# Designing a minibinder for a Bacteroidota sigma factor

The target is an RNA polymerase sigma factor from Bacteroidota, possibly just one domain of it.

Target sequence: MKRDHQRTDVENITDEMLVSRIVEVNDTYWFGILYDRYARIVYYKCLSFTKSVEEAQDLTHDIFVLLFAKLRTFKGQSRFSTWLYSFVYNFCVNHMQRNLNKYRQVFVPTEDFADETAEIEDEVILELKEDTLKKAMEEIDPADKMILLMKYQDDFSIKDISTTLQIGQSAAKMRLKRAKHRIMELYNKIN

Starting binder sequence: MSSSSSSLERILRKQRYIIALQLVVFINSDDDEDDDEKEEKLREVLDEVKTLSDETLKRIFDRIR

Computed backbone of the complex, before any changes:
Amino acid sequence: MKRDHQRTDVENITDEMLVSRIVEVNDTYWFGILYDRYARIVYYKCLSFTKSVEEAQDLTHDIFVLLFAKLRTFKGQSRFSTWLYSFVYNFCVNHMQRNLNKYRQVFVPTEDFADETAEIEDEVILELKEDTLKKAMEEIDPADKMILLMKYQDDFSIKDISTTLQIGQSAAKMRLKRAKHRIMELYNKIN
Amino acid sequence: MSSSSSSLERILRKQRYIIALQLVVFINSDDDEDDDEKEEKLREVLDEVKTLSDETLKRIFDRIR
Repeated sequence: MKRDHQRTDVENITDEMLVSRIVEVNDTYWFGILYDRYARIVYYKCLSFTKSVEEAQDLTHDIFVLLFAKLRTFKGQSRFSTWLYSFVYNFCVNHMQRNLNKYRQVFVPTEDFADETAEIEDEVILELKEDTLKKAMEEIDPADKMILLMKYQDDFSIKDISTTLQIGQSAAKMRLKRAKHRIMELYNKIN
Repeated sequence: MSSSSSSLERILRKQRYIIALQLVVFINSDDDEDDDEKEEKLREVLDEVKTLSDETLKRIFDRIR
């Protein structure tokens, strides 16, 4: 009786209220509820970077352990899901970059990406063949993959991307533009 | 439930229990401990609980609620 009532009440609590309770009480019960809401989503985001089921499981675990300590930094200036996905994407990209460093220097291009390059409309990206796009996404650099997922999978605004990357909005637009050109280049190579 | 979906759900449920146990250790650690000491404790708990059966983990989790 009491358990069933608590489960029904918990299902109606917003993420923002749930996070507030977790931070106030410092309680694993409420954090377990947050885990139940997001574990599957976080796992699939990790899998999109690692291509390894075991590595994705390990990242998912590590993300949630760290998340418990970091929840108090959520200020409510965005939806919790936006904040969480930003946290997850940064964690995954940092992980991928550390793994690349294991075998060779991380090549982070200082891009002389020409501002005069033609814009690619969102509709062009959204109309690509799914199977070919998935293959292209597997080959793209983790930083560019992150920006494309934020924009096209999670509907991040330029402001959200700017906040996530800790750069100006003008720079965020340029990085998105670069990522779109890079994915199209890879897509057309496979196609 | 399909076998692949059921397999993922079992894995995530096991992780839920493991994470809950690690967080109990984190919550009960001394405030004077630095972050490296806390991380070491959490890693030790993770190593210990990874070998436990799903049934044992569930029993422990139910006791710490």

All structures and binding effects described here are predicted by computation, not measured in a laboratory.

## Helix 1 and the binder's tail

What does I27P do to the starting design? The binder's Ile27, in helix 1, rests against the target's Asn26 and Phe68.

Result: The design ranks lower, so the starting sequence remains the parent, the best design so far on which each mutation is made. No reliable bound arrangement emerges. Proline lacks the backbone NH that helices use for hydrogen bonding, and may distort this turn.

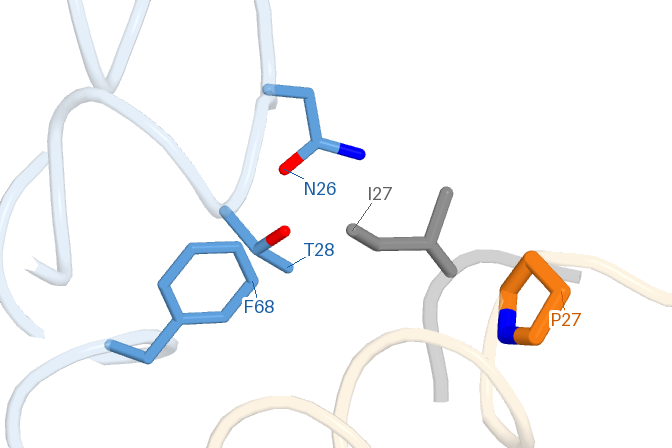
I27P near the target's Asn26, Thr28 and Phe68, with the old side chain gray, the new one orange and target residues blue. In every panel, a dashed line is a polar contact in that particular model; the discussion ignores those that don't recur across predictions.

What happens with R65Q? Arg65, at the binder's C-terminus, only grazes the target's Tyr29.

Result: This design ranks far higher and becomes the parent. Gln65 forms a hydrogen bond to the target's Thr28, which may anchor the tail. The target's His61 also gains a contact with binder Ile18 and loses one with Leu46, so some of the benefit could be indirect.

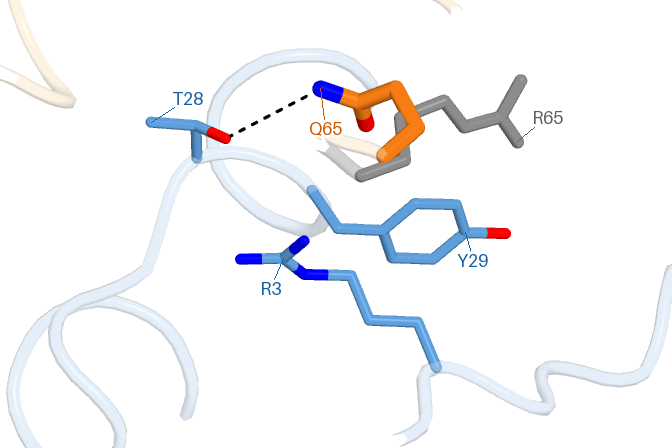
R65Q with the target's Arg3, Thr28 and Tyr29.

How does R13H fare? Arg13, in helix 1, has no lasting contact with the target.

Result: It ranks far lower, and its placement on the target is uncertain. The contacts do not explain this, though histidine's weaker preference for helices may contribute.

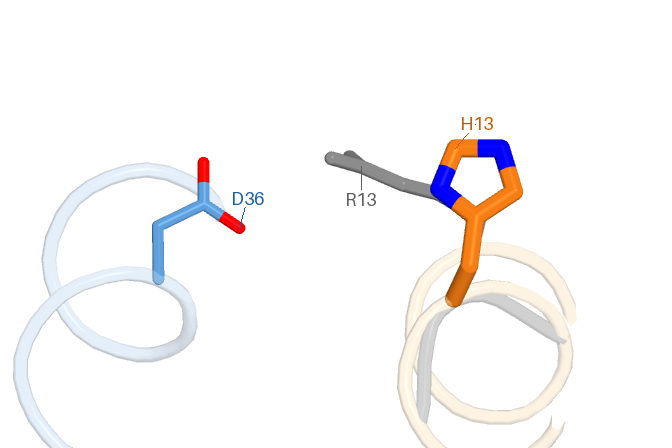
R13H beside the target's Asp36.

What follows from Q65I? The parent's Gln65 hydrogen-bonds to the target's Thr28.

Result: The design falls far lower in rank, and Gln65 stays. Isoleucine's side chain cannot hydrogen-bond and finds no stable contact. Since both arginine and isoleucine do much worse here, glutamine's link to Thr28 probably matters.

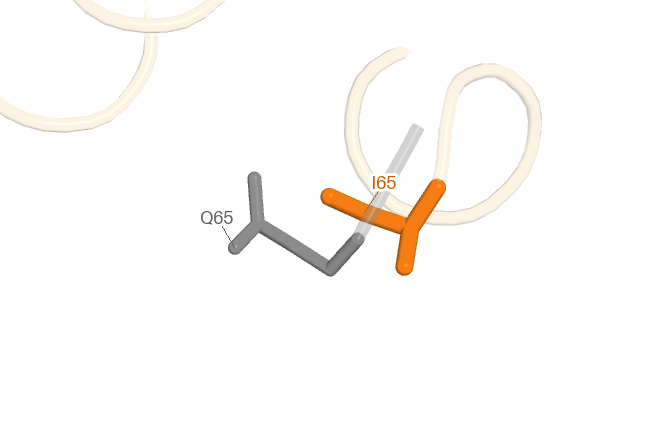
Q65I, with the old binder laid onto the new pose and no target residue close enough to draw.

How does the design respond to I27D? In this parent, Ile27 touches the target's Asn26, Asp27 and Phe68.

Result: It ranks far lower, with no dependable binding position. Aspartate likely suffers twice, giving up nonpolar contact with Phe68 and bringing a negative charge near the target's Asp27.

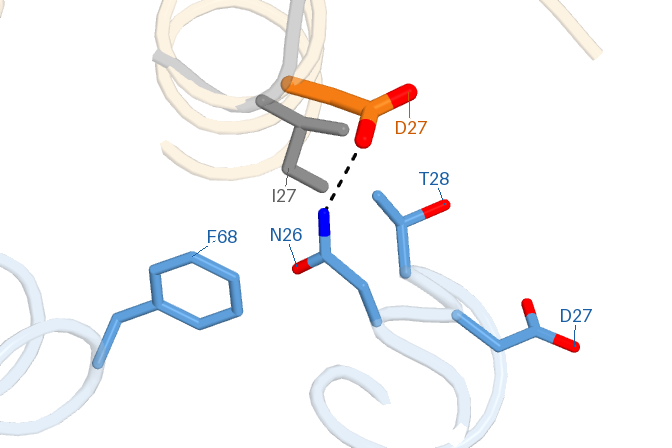
I27D among the target's Asn26, Asp27, Thr28 and Phe68.

## Around the target's Tyr35, and the binder's helix 2

What is the effect of R16K? Arg16, in helix 1, lies against the target's Gly32, Tyr35 and Asp36, with a hydrogen bond to the Gly32 backbone and a salt bridge to Asp36.

Result: The design ranks higher and takes over as parent. Lys16 keeps the packing and the salt bridge but drops the hydrogen bond, while binder Ala20 now reaches the target's Thr28. The slimmer lysine may let the helix settle more comfortably while preserving the charge pair.

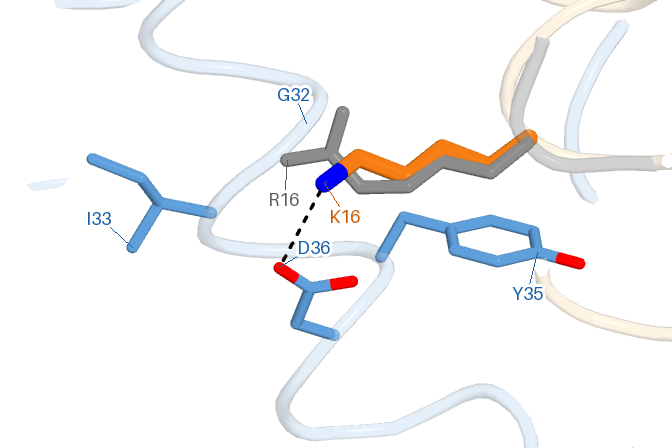
R16K with the target's Gly32, Ile33, Tyr35 and Asp36.

Where does R43L leave the design? Arg43, in helix 2, makes no persistent target contact.

Result: It ranks far lower than the parent. Leu43 makes no persistent contact either, so the interface offers no explanation. Arginine may help stabilize the binder's own acid-rich second helix.

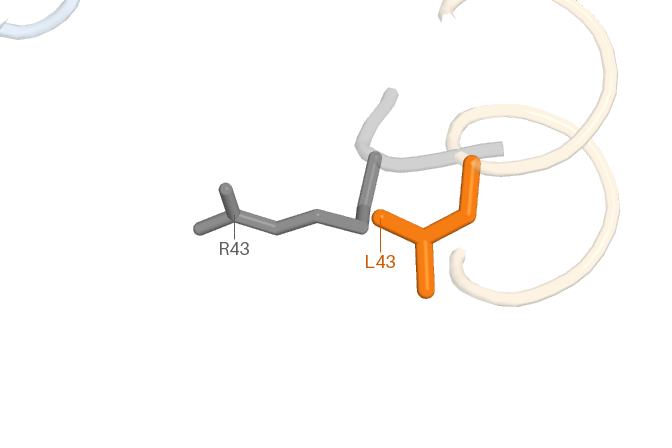
R43L, with no target residue near enough to draw.

What comes of L12W? Leu12, in helix 1, nestles against the target's Ala39 and Arg40, and its backbone hydrogen-bonds to Tyr35.

Result: A far lower rank rules this design out. Trp12 keeps the hydrogen bond and the Arg40 contact but trades Ala39 for Tyr43, and binder Leu8 loses the target's Tyr44. The large ring probably does not fit leucine's niche and disturbs its neighbor.

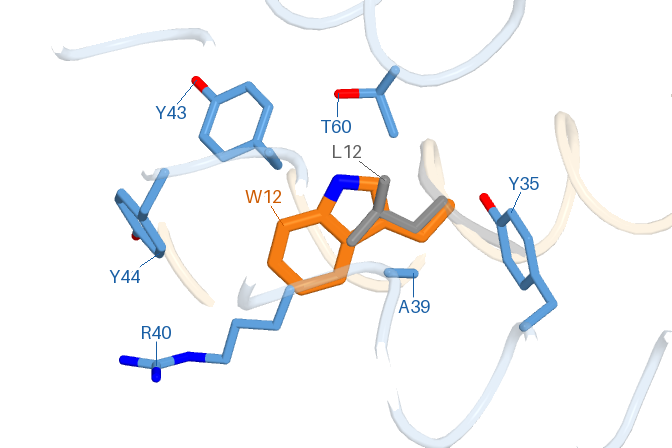
L12W amid the target's Tyr35, Ala39, Arg40, Tyr43, Tyr44 and Thr60.

What does I19N change? Ile19, midway along helix 1, sits against the target's Tyr35, His61 and Val65.

Result: The design ranks far lower and has no convincing bound pose. Asparagine's amide would likely give up water here without finding good replacement partners, whereas isoleucine suits the largely nonpolar surface.

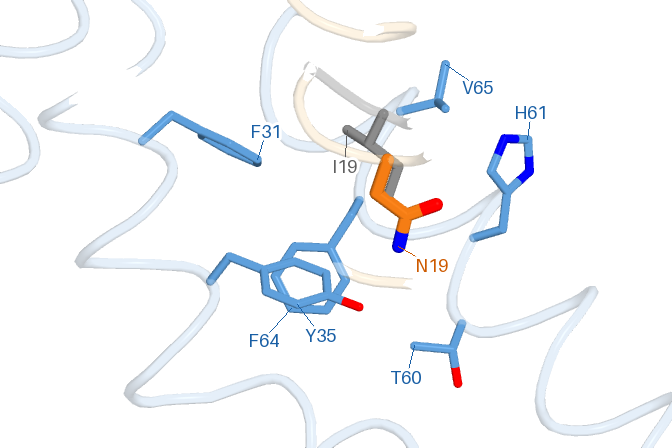
I19N with the target's Phe31, Tyr35, Thr60, His61, Phe64 and Val65.

## Along the edges of the interface

How does I27Y compare with the parent? Ile27 still contacts the target's Asn26, Asp27 and Phe68.

Result: It ranks lower. Tyr27 holds on to Asn26 and Phe68 but not Asp27, while binder Ile19 picks up the target's Phe31. Taken with proline and aspartate, this suggests that the site prefers a compact, nonpolar side chain compatible with a helix.

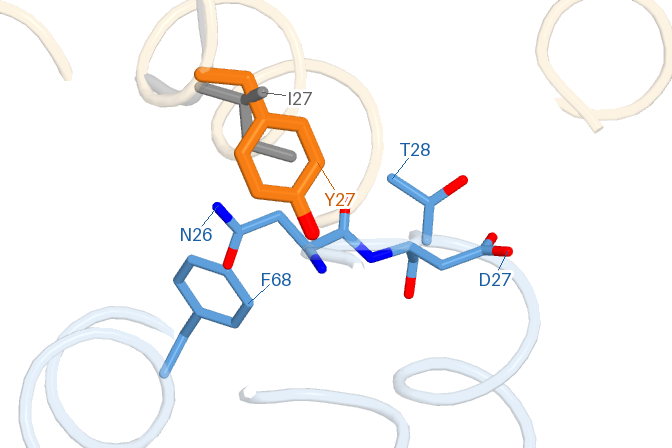
I27Y beside the target's Asn26, Asp27, Thr28 and Phe68.

What happens with E9D? Glu9, early in helix 1, forms a salt bridge with the target's Arg40.

Result: The rank is about the same, and the parent keeps Glu9. Asp9 makes the same salt bridge, and binder Gln15 gains packing with the target's His61. Either acid appears long enough to reach Arg40.

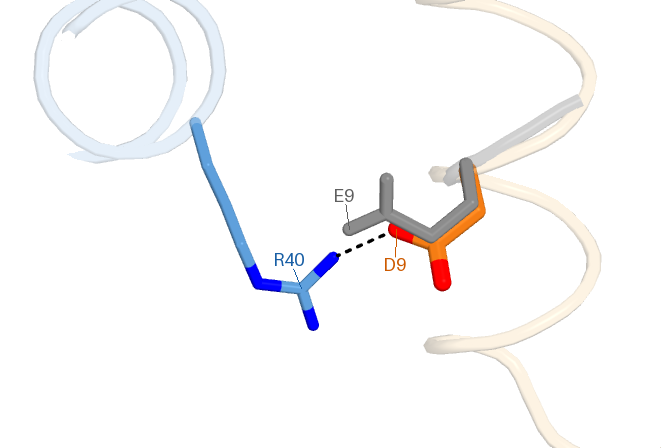
E9D next to the target's Arg40.

What does L46K do? Leu46, in helix 2, makes only glancing contact with the target's His61.

Result: Ranking higher, this design becomes the new parent. Lys46 packs against His61, as does binder Gln15. Lysine's longer chain probably reaches the ring more easily. Its charge may also suit the target's nearby Asp62, although no salt bridge is predicted.

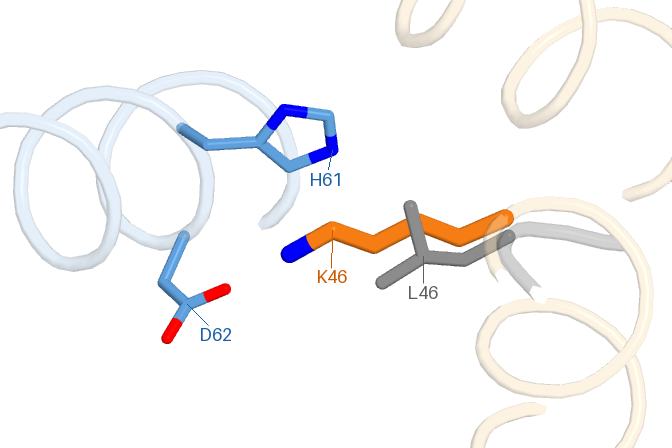
L46K near the target's His61 and Asp62.

How does A20I turn out? Ala20, in helix 1, touches the target's Thr28.

Result: The design ranks lower. Ile20 still meets Thr28, and binder Ser5 gains a hydrogen bond to the target's Arg40. However, binder Gln15, Phe26 and Ile27 lose their packing with the target's His61, Phe68 and Asp27, respectively. The extra bulk seems to wedge the helix out of position.

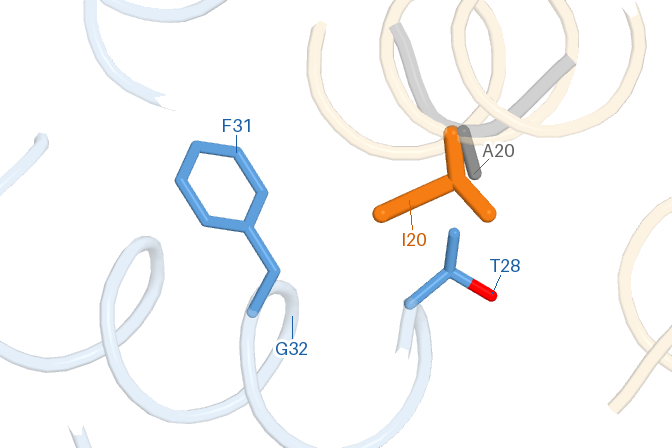
A20I with the target's Thr28, Phe31 and Gly32.

## The target's aromatic patches

What is the effect of F26D? Phe26, late in helix 1, lies against the target's Phe68 and Ala69.

Result: This design ranks far lower. Asp26 has no sustained contact, binder Ile18 leaves the target's His61, and Ile27 leaves the target's Asn26 and Asp27. A new hydrogen bond from binder Gln15 to target Tyr35 and a contact from Leu23 to target Thr28 do not compensate. A small, charged group likely cannot replace the ring on this nonpolar patch.

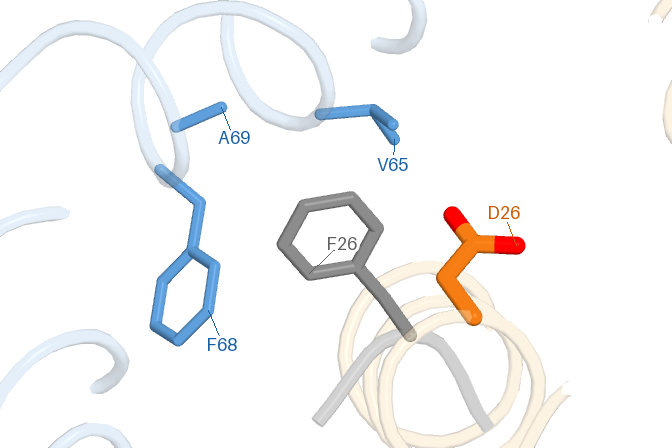
F26D facing the target's Val65, Phe68 and Ala69.

What follows from L23V? Leu23, in helix 1, contacts the target's Phe31 and Phe68.

Result: The two designs rank roughly level, so Leu23 stays. Val23 touches both rings and adds the target's Thr28. Keeping a nonpolar side chain here seems to be enough, even a slightly smaller one.

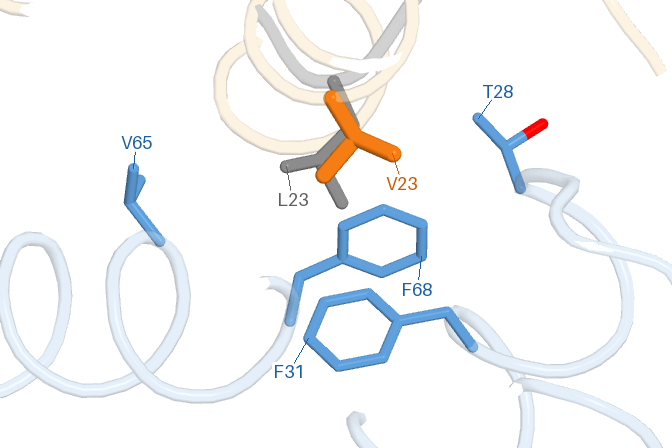
L23V among the target's Thr28, Phe31, Val65 and Phe68.

How does L8Q fare? Leu8, near the start of helix 1, leans on the target's Tyr43 and Tyr44.

Result: The ranking hardly moves, and the parent is kept. Gln8 both packs against and hydrogen-bonds to the target's Tyr43 and Gln57, but gives up Tyr44, while binder Gln15 loses its packing with the target's His61. The new polar contacts appear to offset the lost nonpolar ones.

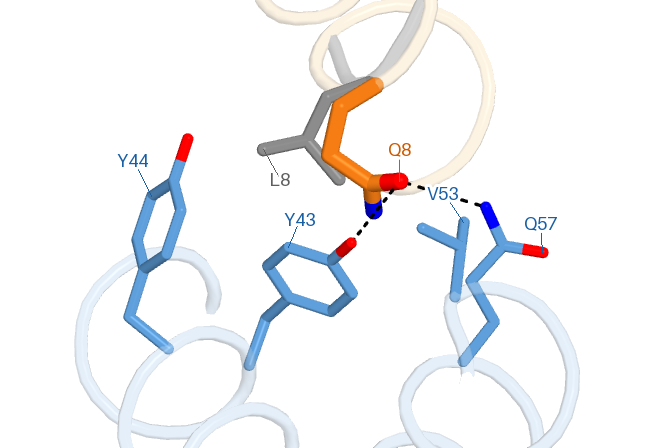
L8Q with the target's Tyr43, Tyr44, Val53 and Gln57.

## What this target wants from a binder

The best design carries R16K+L46K+R65Q. It ranks far higher than the starting design, and its interface is predicted with confidence.

Final binder sequence: MSSSSSSLERILRKQKYIIALQLVVFINSDDDEDDDEKEEKLREVKDEVKTLSDETLKRIFDRIQ

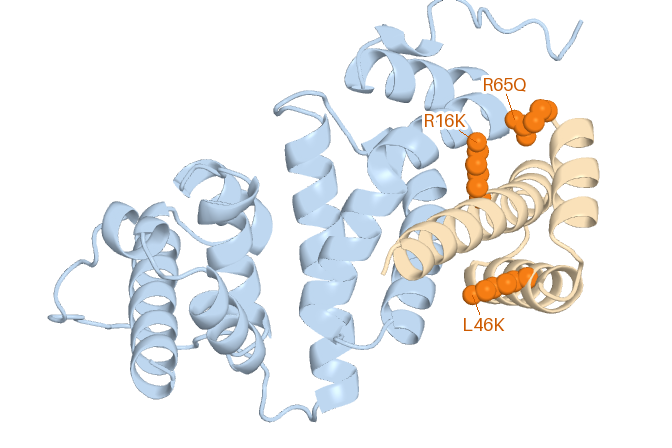
The whole final complex, with the target pale blue, the binder pale orange and side chains that differ from the start as orange spheres.

The predictions favor a binder whose first helix carries most of the interface on a nonpolar face: Leu12 against the target's Ala39 and Arg40, Ile19 against Tyr35, His61 and Val65, and Phe26 and Ile27 around Phe68. Position 23 accepts leucine or valine, while position 20, facing the target's Thr28, does better with small alanine than with isoleucine.

Around that face, the predictions favor binder Lys16 paired with the target's Asp36, Lys46 against His61, and Gln65 hydrogen-bonded to Thr28. Either acid at position 9 pairs with the target's Arg40, and position 8 takes leucine or glutamine. Binder Ile11, Gln15, Ile18 and Gln22 also meet the target's Gln57 or His61, but their importance is untested.

The predictions argue against small polar or acidic side chains at binder positions 19, 26 and 27, extra bulk at 12, 20 and 27, proline at 27, and isoleucine at 65. They also favor leaving Arg13 and Arg43 in place: neither holds a steady target contact, yet the one replacement tried for each ranks far lower.